Nanobody variants against a Methylobacterium DUF4926 protein

The starting design is a 120-residue nanobody that sits against strands and neighboring loops of its target, a DUF4926 domain-containing protein from Methylobacterium. All structures here are models, and all effects on binding are computed estimates that no experiment has tested.

Target sequence: MSVVAAFARSSPGSPAEIRELDLVRLAVPVRSDAGQDVPAGAVGTVVGIWAGGSGFEVEFSEPFEALATVRSREISDHQPFHG

Starting design: QVQLVESGGGMVQPGGSLRLSCAASGFAISTNDMSWVRRAPGKGPEWVSYITRFVGKPIYADSVKGRFTISRDNAKNTLYLQMNSLKPEDTALYYCARRVVSWGAMTVYWGQGTQVTVSS

Here is the predicted structure of the unmutated complex.
């Protein structure tokens, strides 16, 4: 059994708070903890939040597996986790 | 074909423990985001715990932190949920879920669920 959900784009007028397990899309390239360049447009899962909710630990699987620190200004879109 | 089969549910008293199992087939749990989701009577789904595919980081809903532990056995292709200090509000149908994300879409696969009932 499966459920398909489309990735939702954030609008400029509704900056919902990003939480753990949300999907986020990069607006700009970000350097991973291992020194890889994760490209703009990459989608990852928020696995940690820090700096009062403005810094995120994000796990990517495409185009390659990576873990990176991402700031809210580096995120273009997010999809809320609904379970 | 992809299949998830939950087991290990039952009736327990408050304060008791249960271990749920989820046998996966048609994909490797080691390369997928996996989670436990529950549905209490008359309510919508509520995520409980998540284990990430790359680093294997366990993440929990606030309501279960310190009481529940998610784990996986990649050799047996099985996901587990150890539930301790169970409360009546933990009563629900528990589902194992696989989350697949690709550009522009997310798919969630889940099984039939296993019932957990906590009452005196």
């Amino acid at each position: 059994m499966s459920v398909v959900a489309a990735f939702a784009r954030s609008s400029p007028g509704s900056p919902a708070e990003i939480r753990e397990l949300d999907l986020v899309r990069l607006a700009v390239p970000v350097r991973s903890d291992a020194g890889q360049d994760v490209p703009a447009g990459a989608v990852g899962t928020v696995v940690g939040i820090w700096a009062g909710g403005s810094g995120f630990e994000v796990e990517f699987s495409e185009p390659f597996e990576a873990l990176a620190t991402v700031r809210s200004r580096e995120i273009s879109d997010h999809q809320p986790f609904h379970g | 074909q992809v299949q998830l089969v939950e087991s290990g549910g039952g009736m327990v008293q408050p304060g008791g423990s249960l271990r749920l199992s989820c046998a996966a087939s048609g994909f490797a749990i080691s390369t997928n985001d996996m989670s436990w989701v529950r549905r209490a009577p008359g309510k919508g789904p509520e995520w409980v715990s998540y284990i990430t595919r790359f680093v294997g980081k366990p993440i929990y809903a606030d309501s279960v932190k310190g009481r529940f532990t998610i784990s996986r056995d990649n050799a047996k292709n099985t996901l587990y949920l150890q539930m301790n200090s169970l409360k009546p509000e933990d009563t629900a149908l528990y589902y194992c879920a696989r989350r697949v994300v690709s550009w522009g879409a997310m798919t969630v696969y889940w099984g039939q669920g296993t019932q957990v009932t906590v009452s005196s």

Numbering runs sequentially along each chain, without an antibody scheme. The binder's CDR2 loop gathers around target E59, hydrogen bonding to it through T52, R53, F54 and V55, while binder K57 forms a salt bridge with target E57. Binder W47 and Y50 rest against target L21. In CDR3, R99 meets target L21, T45 and F81, V101 meets target L23, and W103 lies against target G41, A42, V43 and E62. Binder V108 and W110 hold the target's N-terminus.

Each round changes the binder and compares the variant with the baseline, the best design so far.

1. Q: What happens with T52→Y and S102→E together? A: Predicted affinity is lower, and both are dropped. T52 lies against target V47 and hydrogen bonds to target E59, while S102 grazes target E62. The variant cannot be placed reliably. Tyrosine may crowd the threonine's site, or glutamate may be repelled by target E62, but the pair does not separate these possibilities.

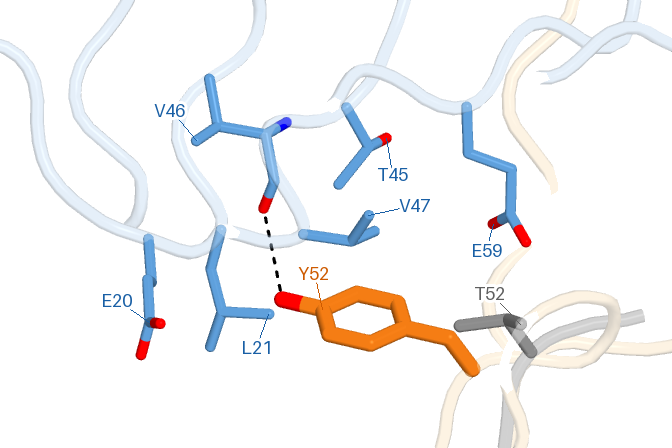
T52→Y is shown with the old side chain in gray, the new one in orange, and target residues including L21, V47 and E59 in blue. Dashes in these pictures mark polar contacts in a single prediction; the text follows the consensus of the predictions, so the two can differ.

2. Q: How does V55→A fare in CDR2? A: It is predicted to be tolerated, and the baseline stays. V55 makes a backbone hydrogen bond to target E59. Alanine has the same backbone groups and could plausibly keep it, though the variant's pose is too uncertain to tell.

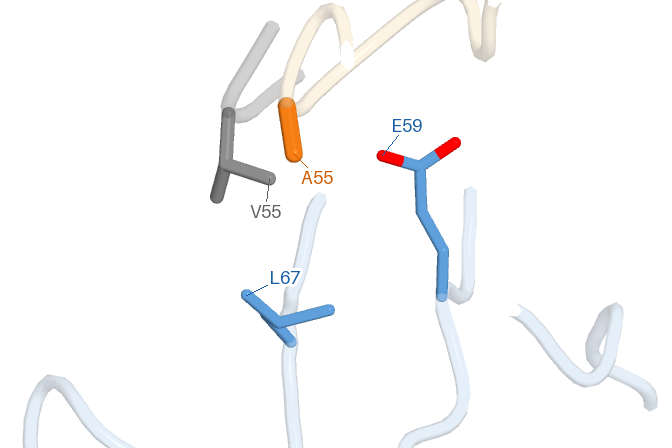
V55→A appears beside target E59 and L67.

3. Q: What does F54→M do? A: Predicted affinity is about the same, so F54 remains. Like phenylalanine, methionine makes a backbone hydrogen bond to target E59 and lies against target E59, E65 and A66. Its long, flexible, nonpolar chain seems able to stand in for the ring. Nearby, binder K57 switches its salt bridge from target E57 to target E20.

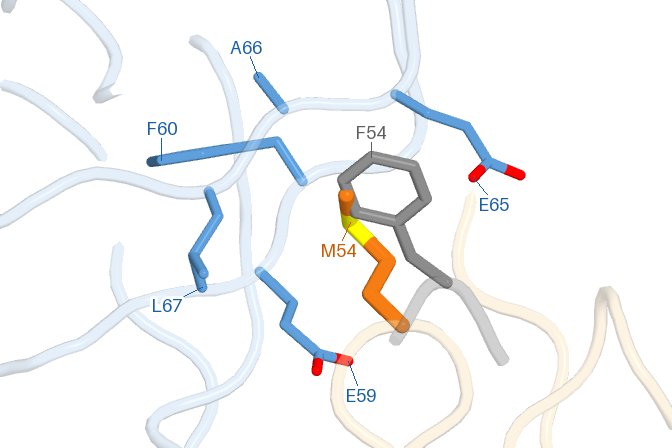
F54→M is drawn with target E59, F60, E65, A66 and L67.

4. Q: What follows from D33→L in CDR1 with G104→L in CDR3? A: The pair is predicted to be tolerated and is not kept. D33 sits near the like charge of target E59, and G104 only brushes target A6 and F7. Removing the aspartate might ease repulsion, yet no net benefit appears, and there is no dependable pose to show why.

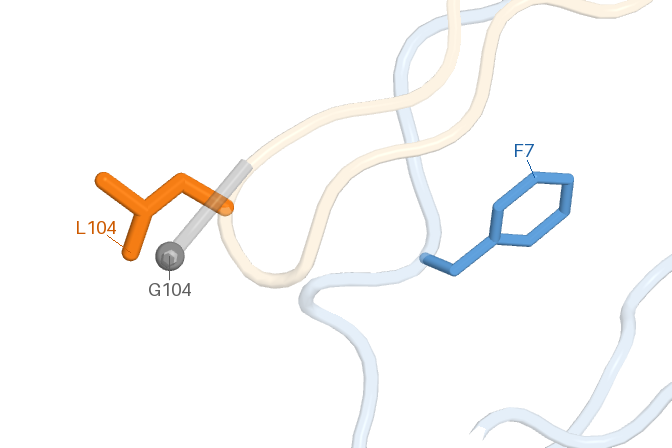
G104→L is shown near target F7.

5. Q: How do I59→N and T107→I compare with the baseline? A: Predicted affinity hardly moves, and neither is retained. I59 presses against target V47, whereas the polar asparagine only skims target E20 and V47. Binder position 107 loses its faint contact with the target's N-terminus. The pose shifts, with binder R53 gaining a salt bridge to target E59 while binder R53 and V55 lose their backbone hydrogen bonds to it. Gains and losses may cancel.

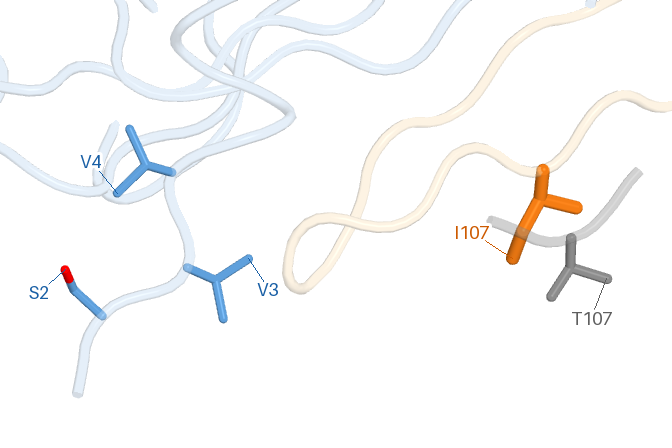
T107→I appears with target S2, V3 and V4.

6. Q: What is the effect of Y50→F, which removes a hydroxyl in CDR2? A: The change is predicted to be tolerated, leaving the baseline in place. Either ring rests against target L21, and binder I59 picks up contact with target E20. Against a leucine, the nonpolar ring probably matters more than the hydroxyl.

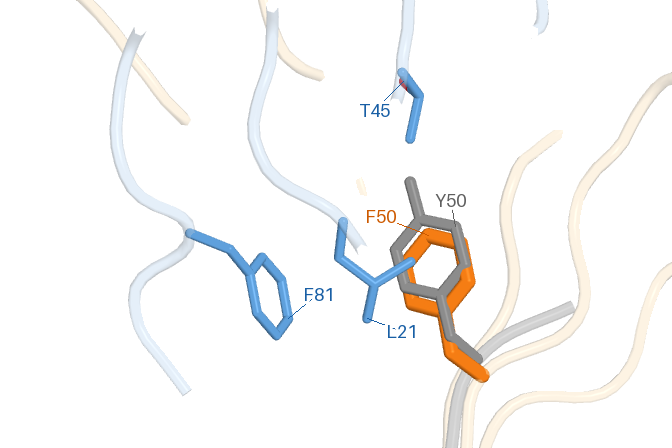
Y50→F is shown among target L21, T45 and F81.

7. Q: What happens with I29→F in CDR1? A: Predicted affinity is much higher, and this variant becomes the baseline. Neither side chain contacts the target steadily, but the pose shifts. Binder V55 now meets target L67, binder I59 meets target E20, and binder R99 hydrogen bonds to the backbone of target G83, while binder R53 stops leaning on target S61. The effect appears indirect. Phenylalanine may fill space beneath CDR1 and help position the binding loops, although the contacts do not establish this.

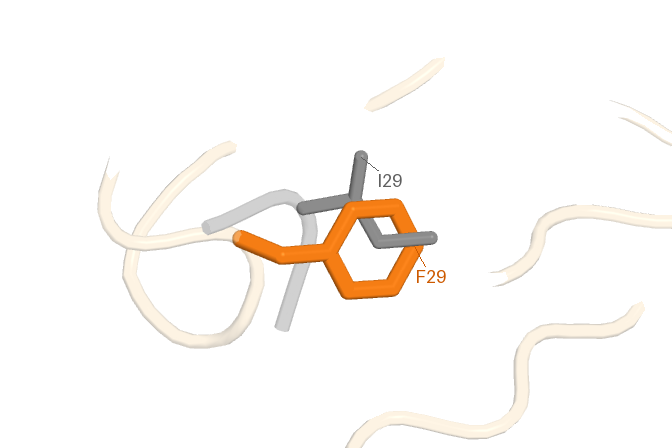
I29→F is shown with no target residue close enough to draw.

8. Q: How does R99→D fare in CDR3? A: It is predicted to be damaging, so R99 stays. Arginine lies along target F81 and hydrogen bonds to the backbone of target G83. Aspartate makes no lasting contact, and binder K57 also loses its hydrogen bond to the backbone of target V47. The short acid presumably lacks both the reach and the hydrogen bond donors that suit the target's C-terminal loop.

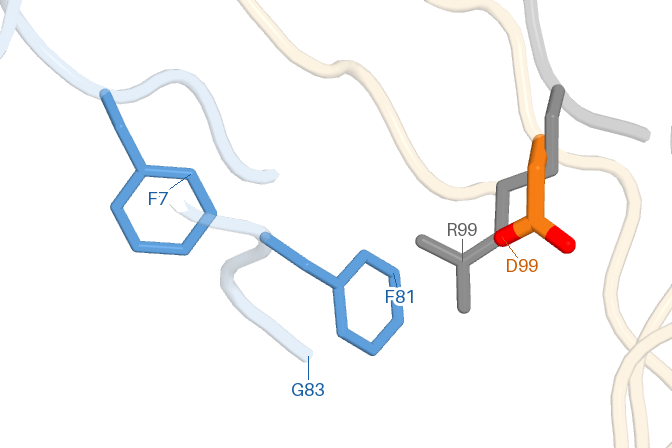
R99→D is drawn with target F7, F81 and G83.

9. Q: What do F54→L and T107→I do together? A: Predicted affinity is much lower, and both are set aside. F54 lies against target E59, E65 and A66, while T107 has no regular partner. The model cannot settle the variant's placement. Suspicion falls on position 54 because it sits in the interface, but this round alone cannot assign the loss.

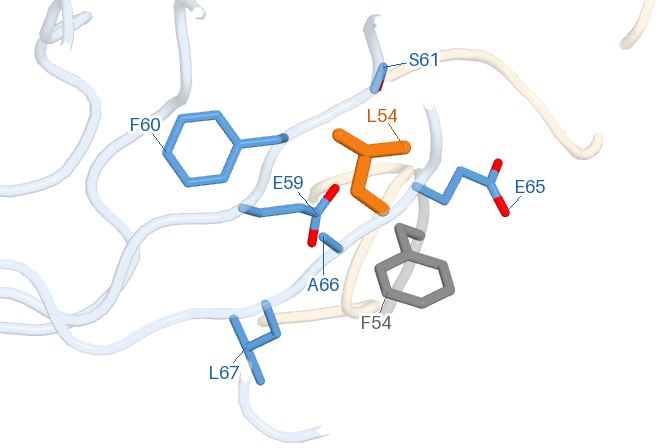
F54→L is laid onto the earlier design's pose, near target residues including E59, E65 and A66.

10. Q: What is the result of G104→E in CDR3? A: It is predicted to be advantageous and joins I29→F in the baseline. Glycine makes a backbone hydrogen bond to target Q79, whereas glutamate has only a glancing contact with target R9. Attraction between opposite charges or a less flexible loop could help, but so slight a contact does not explain the gain.

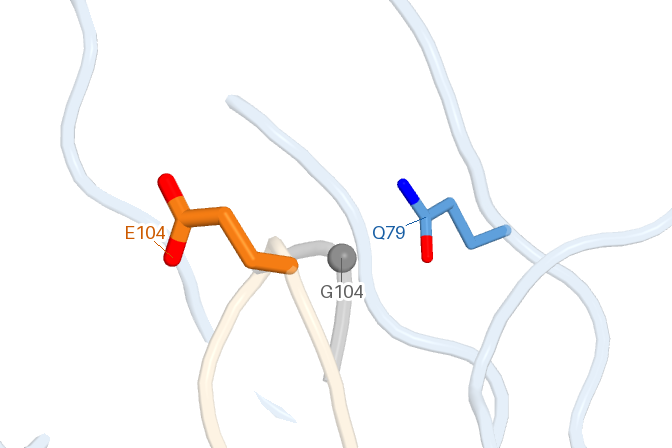
G104→E appears beside target Q79.

11. Q: What follows from V101→Q with Y109→N? A: The pair has lower predicted affinity and is discarded. Glutamine still meets target L23, as valine does, and binder position 109 remains at the fringe of the target's N-terminus. Binder M106 loses contact with target F81, while binder R99 gains a hydrogen bond to the backbone of target H82. A polar amide may suit the target's leucine less well, but either change could be responsible.

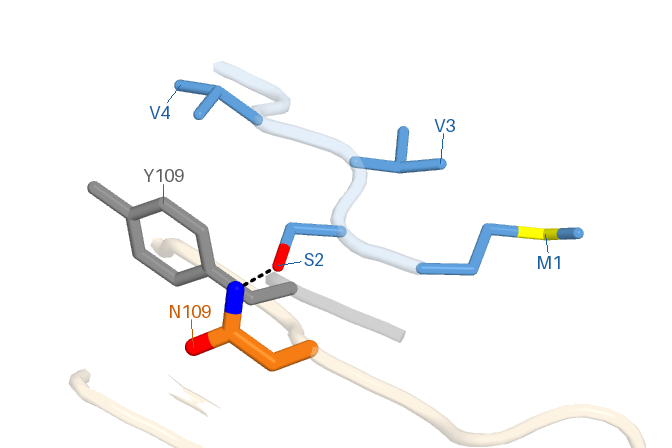
Y109→N is shown with target M1, S2, V3 and V4.

12. Q: How does F54→R compare with the baseline? A: It is predicted to be severely damaging and is rejected. Arginine keeps the backbone hydrogen bond and contact with target E59 and forms a salt bridge with target E65, but it loses the ring's close fit against target E65 and A66. Elsewhere, despite some new contacts, binder W47 leaves target L21 and binder K57 loses its salt bridge with target E57. Pairing charges apparently cannot replace nonpolar packing here, even beside glutamates.

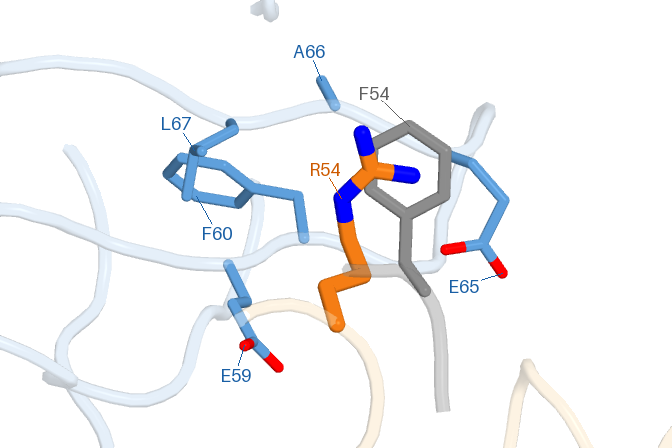
F54→R is drawn among target E59, F60, E65, A66 and L67.

13. Q: What does W103→M do in CDR3? A: Predicted affinity is far lower, so W103 remains. In this baseline, tryptophan lies across target L23, V24, R25, V43, D77, H78 and Q79, with a backbone hydrogen bond to the last. No trustworthy pose emerges for the variant. A slender methionine probably cannot cover the strand surface that the broad indole ring spans.

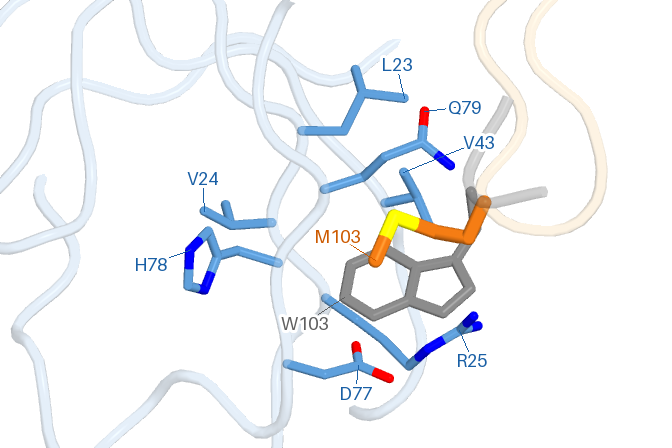
W103→M is shown with target L23, V24, R25, V43, D77, H78 and Q79.

14. Q: What happens with F54→N? A: The change is predicted to be highly damaging, and the baseline holds. The variant's placement is uncertain, so its contacts are unknown. Asparagine is short and polar, and it likely cannot reproduce the ring's fit against target A66 and the hydrocarbon portions of target E59 and E65.

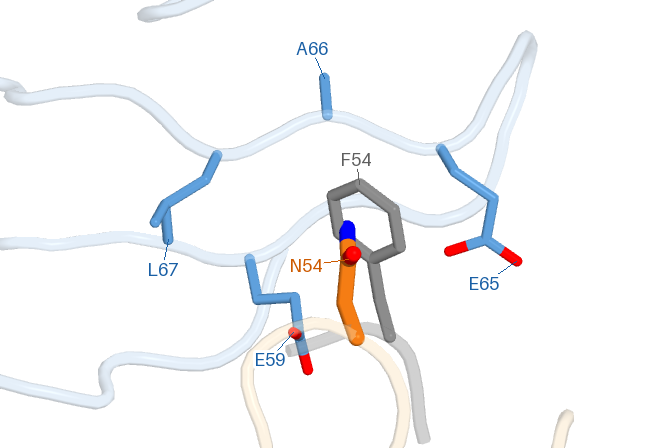
F54→N appears with target E59, E65, A66 and L67.

15. Q: How does F54→L fare on its own? A: Predicted affinity is much lower, and F54 is kept. Leucine preserves the backbone hydrogen bond and contact with target E59 but loses target E65 and A66. As with arginine, binder W47 parts from target L21 and binder K57 loses its bridge to target E57. This change could account for round 9 by itself. Since methionine is tolerated in the starting design, the site seems to need reach as well as nonpolar character.

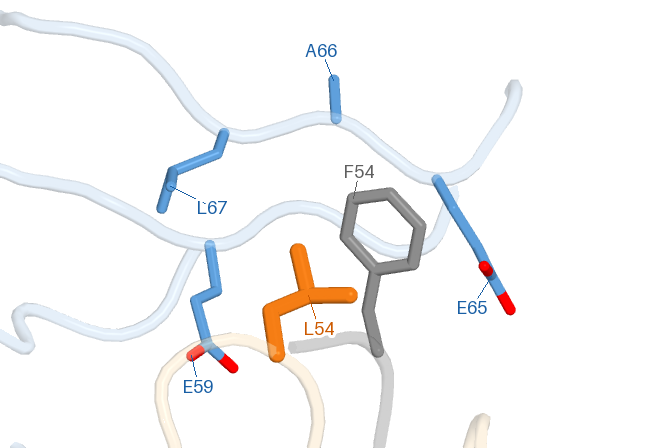
F54→L is shown beside target E59, E65, A66 and L67.

16. Q: What is the effect of S102→M? A: Predicted affinity is essentially unchanged, and S102 stays. Serine lightly brushes target R9 and L23, and methionine brushes only the latter. The position seems to lie at the rim of the interface, where extra nonpolar surface finds little to cover.

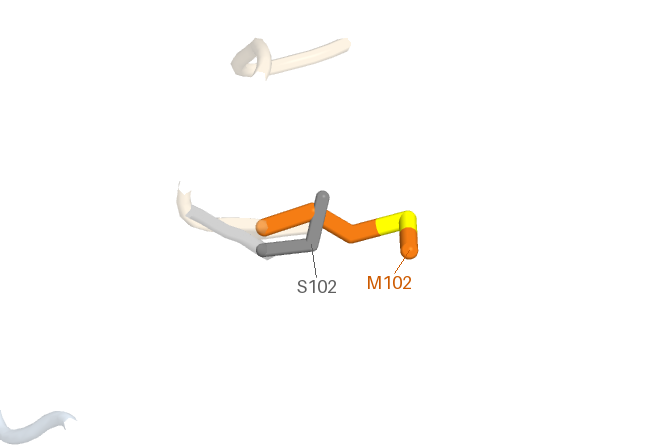
S102→M is shown with no target residue near enough to include.

17. Q: What follows from R53→K in CDR2? A: It is predicted to be tolerated but is not carried forward. Arginine hydrogen bonds to target S61, whereas lysine makes only marginal contact with target E59 and S61. Backbone hydrogen bonds appear from binder V2 to target S2 and from binder E104 to target R9. These, or the positive charge retained near the target's glutamates, may make up for the lost bond.

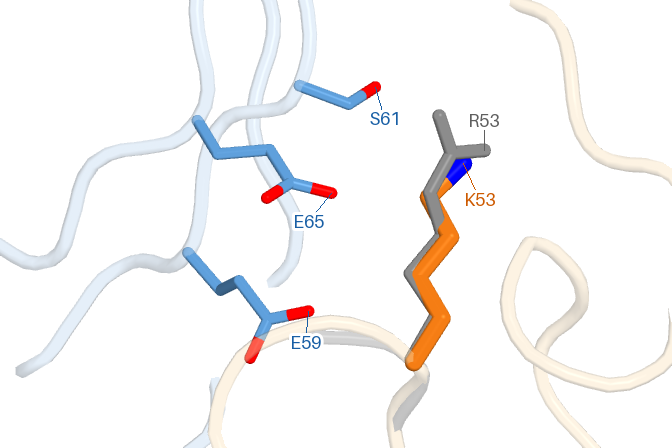
R53→K is drawn with target E59, S61 and E65.

18. Q: What do T31→S and V55→A do together? A: Predicted affinity is higher, and both enter the baseline. Neither threonine nor serine at binder position 31 holds a contact with the target. Alanine keeps valine's backbone hydrogen bond to target E59 and its contact with target L67, so the contacts leave the gain unexplained. V55→A alone is neutral in round 2, but on a different baseline, so neither change can take the credit.

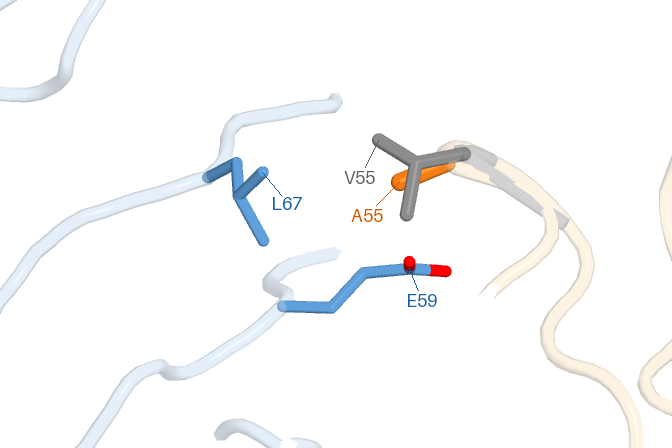
V55→A is shown next to target E59 and L67.

19. Q: How do R53→H and I59→W compare with the baseline? A: Together they are predicted to be very damaging, and neither is adopted. R53 hydrogen bonds to target E59 and S61, and I59 fits against target E20, L21 and V47. The variant has no reliable placement. Histidine gives up reach and most of the positive charge, while tryptophan may overfill its site, but their shares of the loss are unknown.

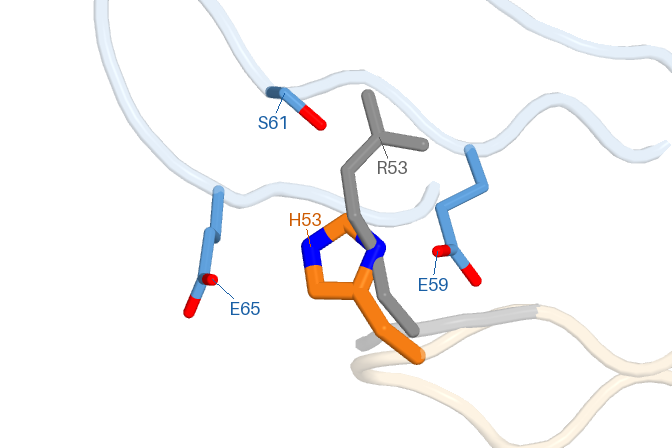
R53→H is laid onto the earlier design's pose, beside target E59, S61 and E65.

The best design in the series is the variant from round 18, which carries I29→F, T31→S, V55→A and G104→E. Its predicted affinity is much higher than that of the starting design, and its interface is modeled with confidence.

Final design: QVQLVESGGGMVQPGGSLRLSCAASGFAFSSNDMSWVRRAPGKGPEWVSYITRFAGKPIYADSVKGRFTISRDNAKNTLYLQMNSLKPEDTALYYCARRVVSWEAMTVYWGQGTQVTVSS

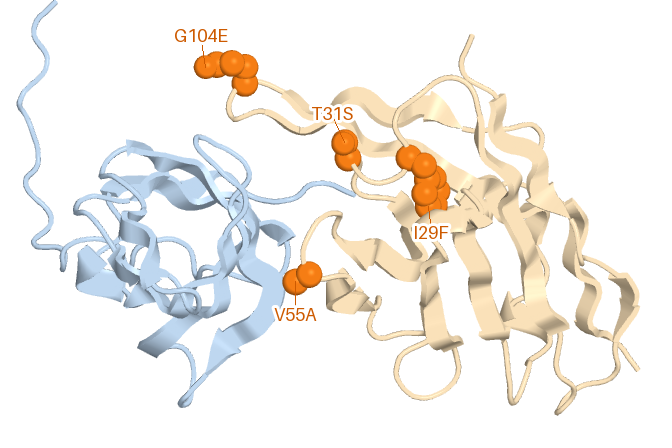
The whole final complex is shown with the target in pale blue, the binder in pale orange, and the side chains that differ from the start as orange spheres.

Against this target, the predictions favor a CDR2 that hydrogen bonds to target E59 through T52 and the backbone of binder positions 53 to 55. Position 54 needs a nonpolar side chain that reaches target E65 and A66, such as phenylalanine or, at least in the starting design, methionine. Alanine suffices at binder position 55, and either arginine or lysine serves at 53. Binder K57 pairs with target E57, while binder W47, an aromatic ring at 50 and I59 surround target L21.

In CDR3, the predictions favor a broad tryptophan at 103 across the target's strands and a long, hydrogen bond donating arginine at 99 beside target F81 and G83. They also favor phenylalanine at binder position 29, glutamate at 104, and S31 together with A55, though direct contacts explain little of these gains.

The predictions argue against leucine, asparagine or arginine at binder position 54, aspartate at 99 and methionine at 103. They also disfavor T52→Y with S102→E, V101→Q with Y109→N, and R53→H with I59→W, each judged only as a pair.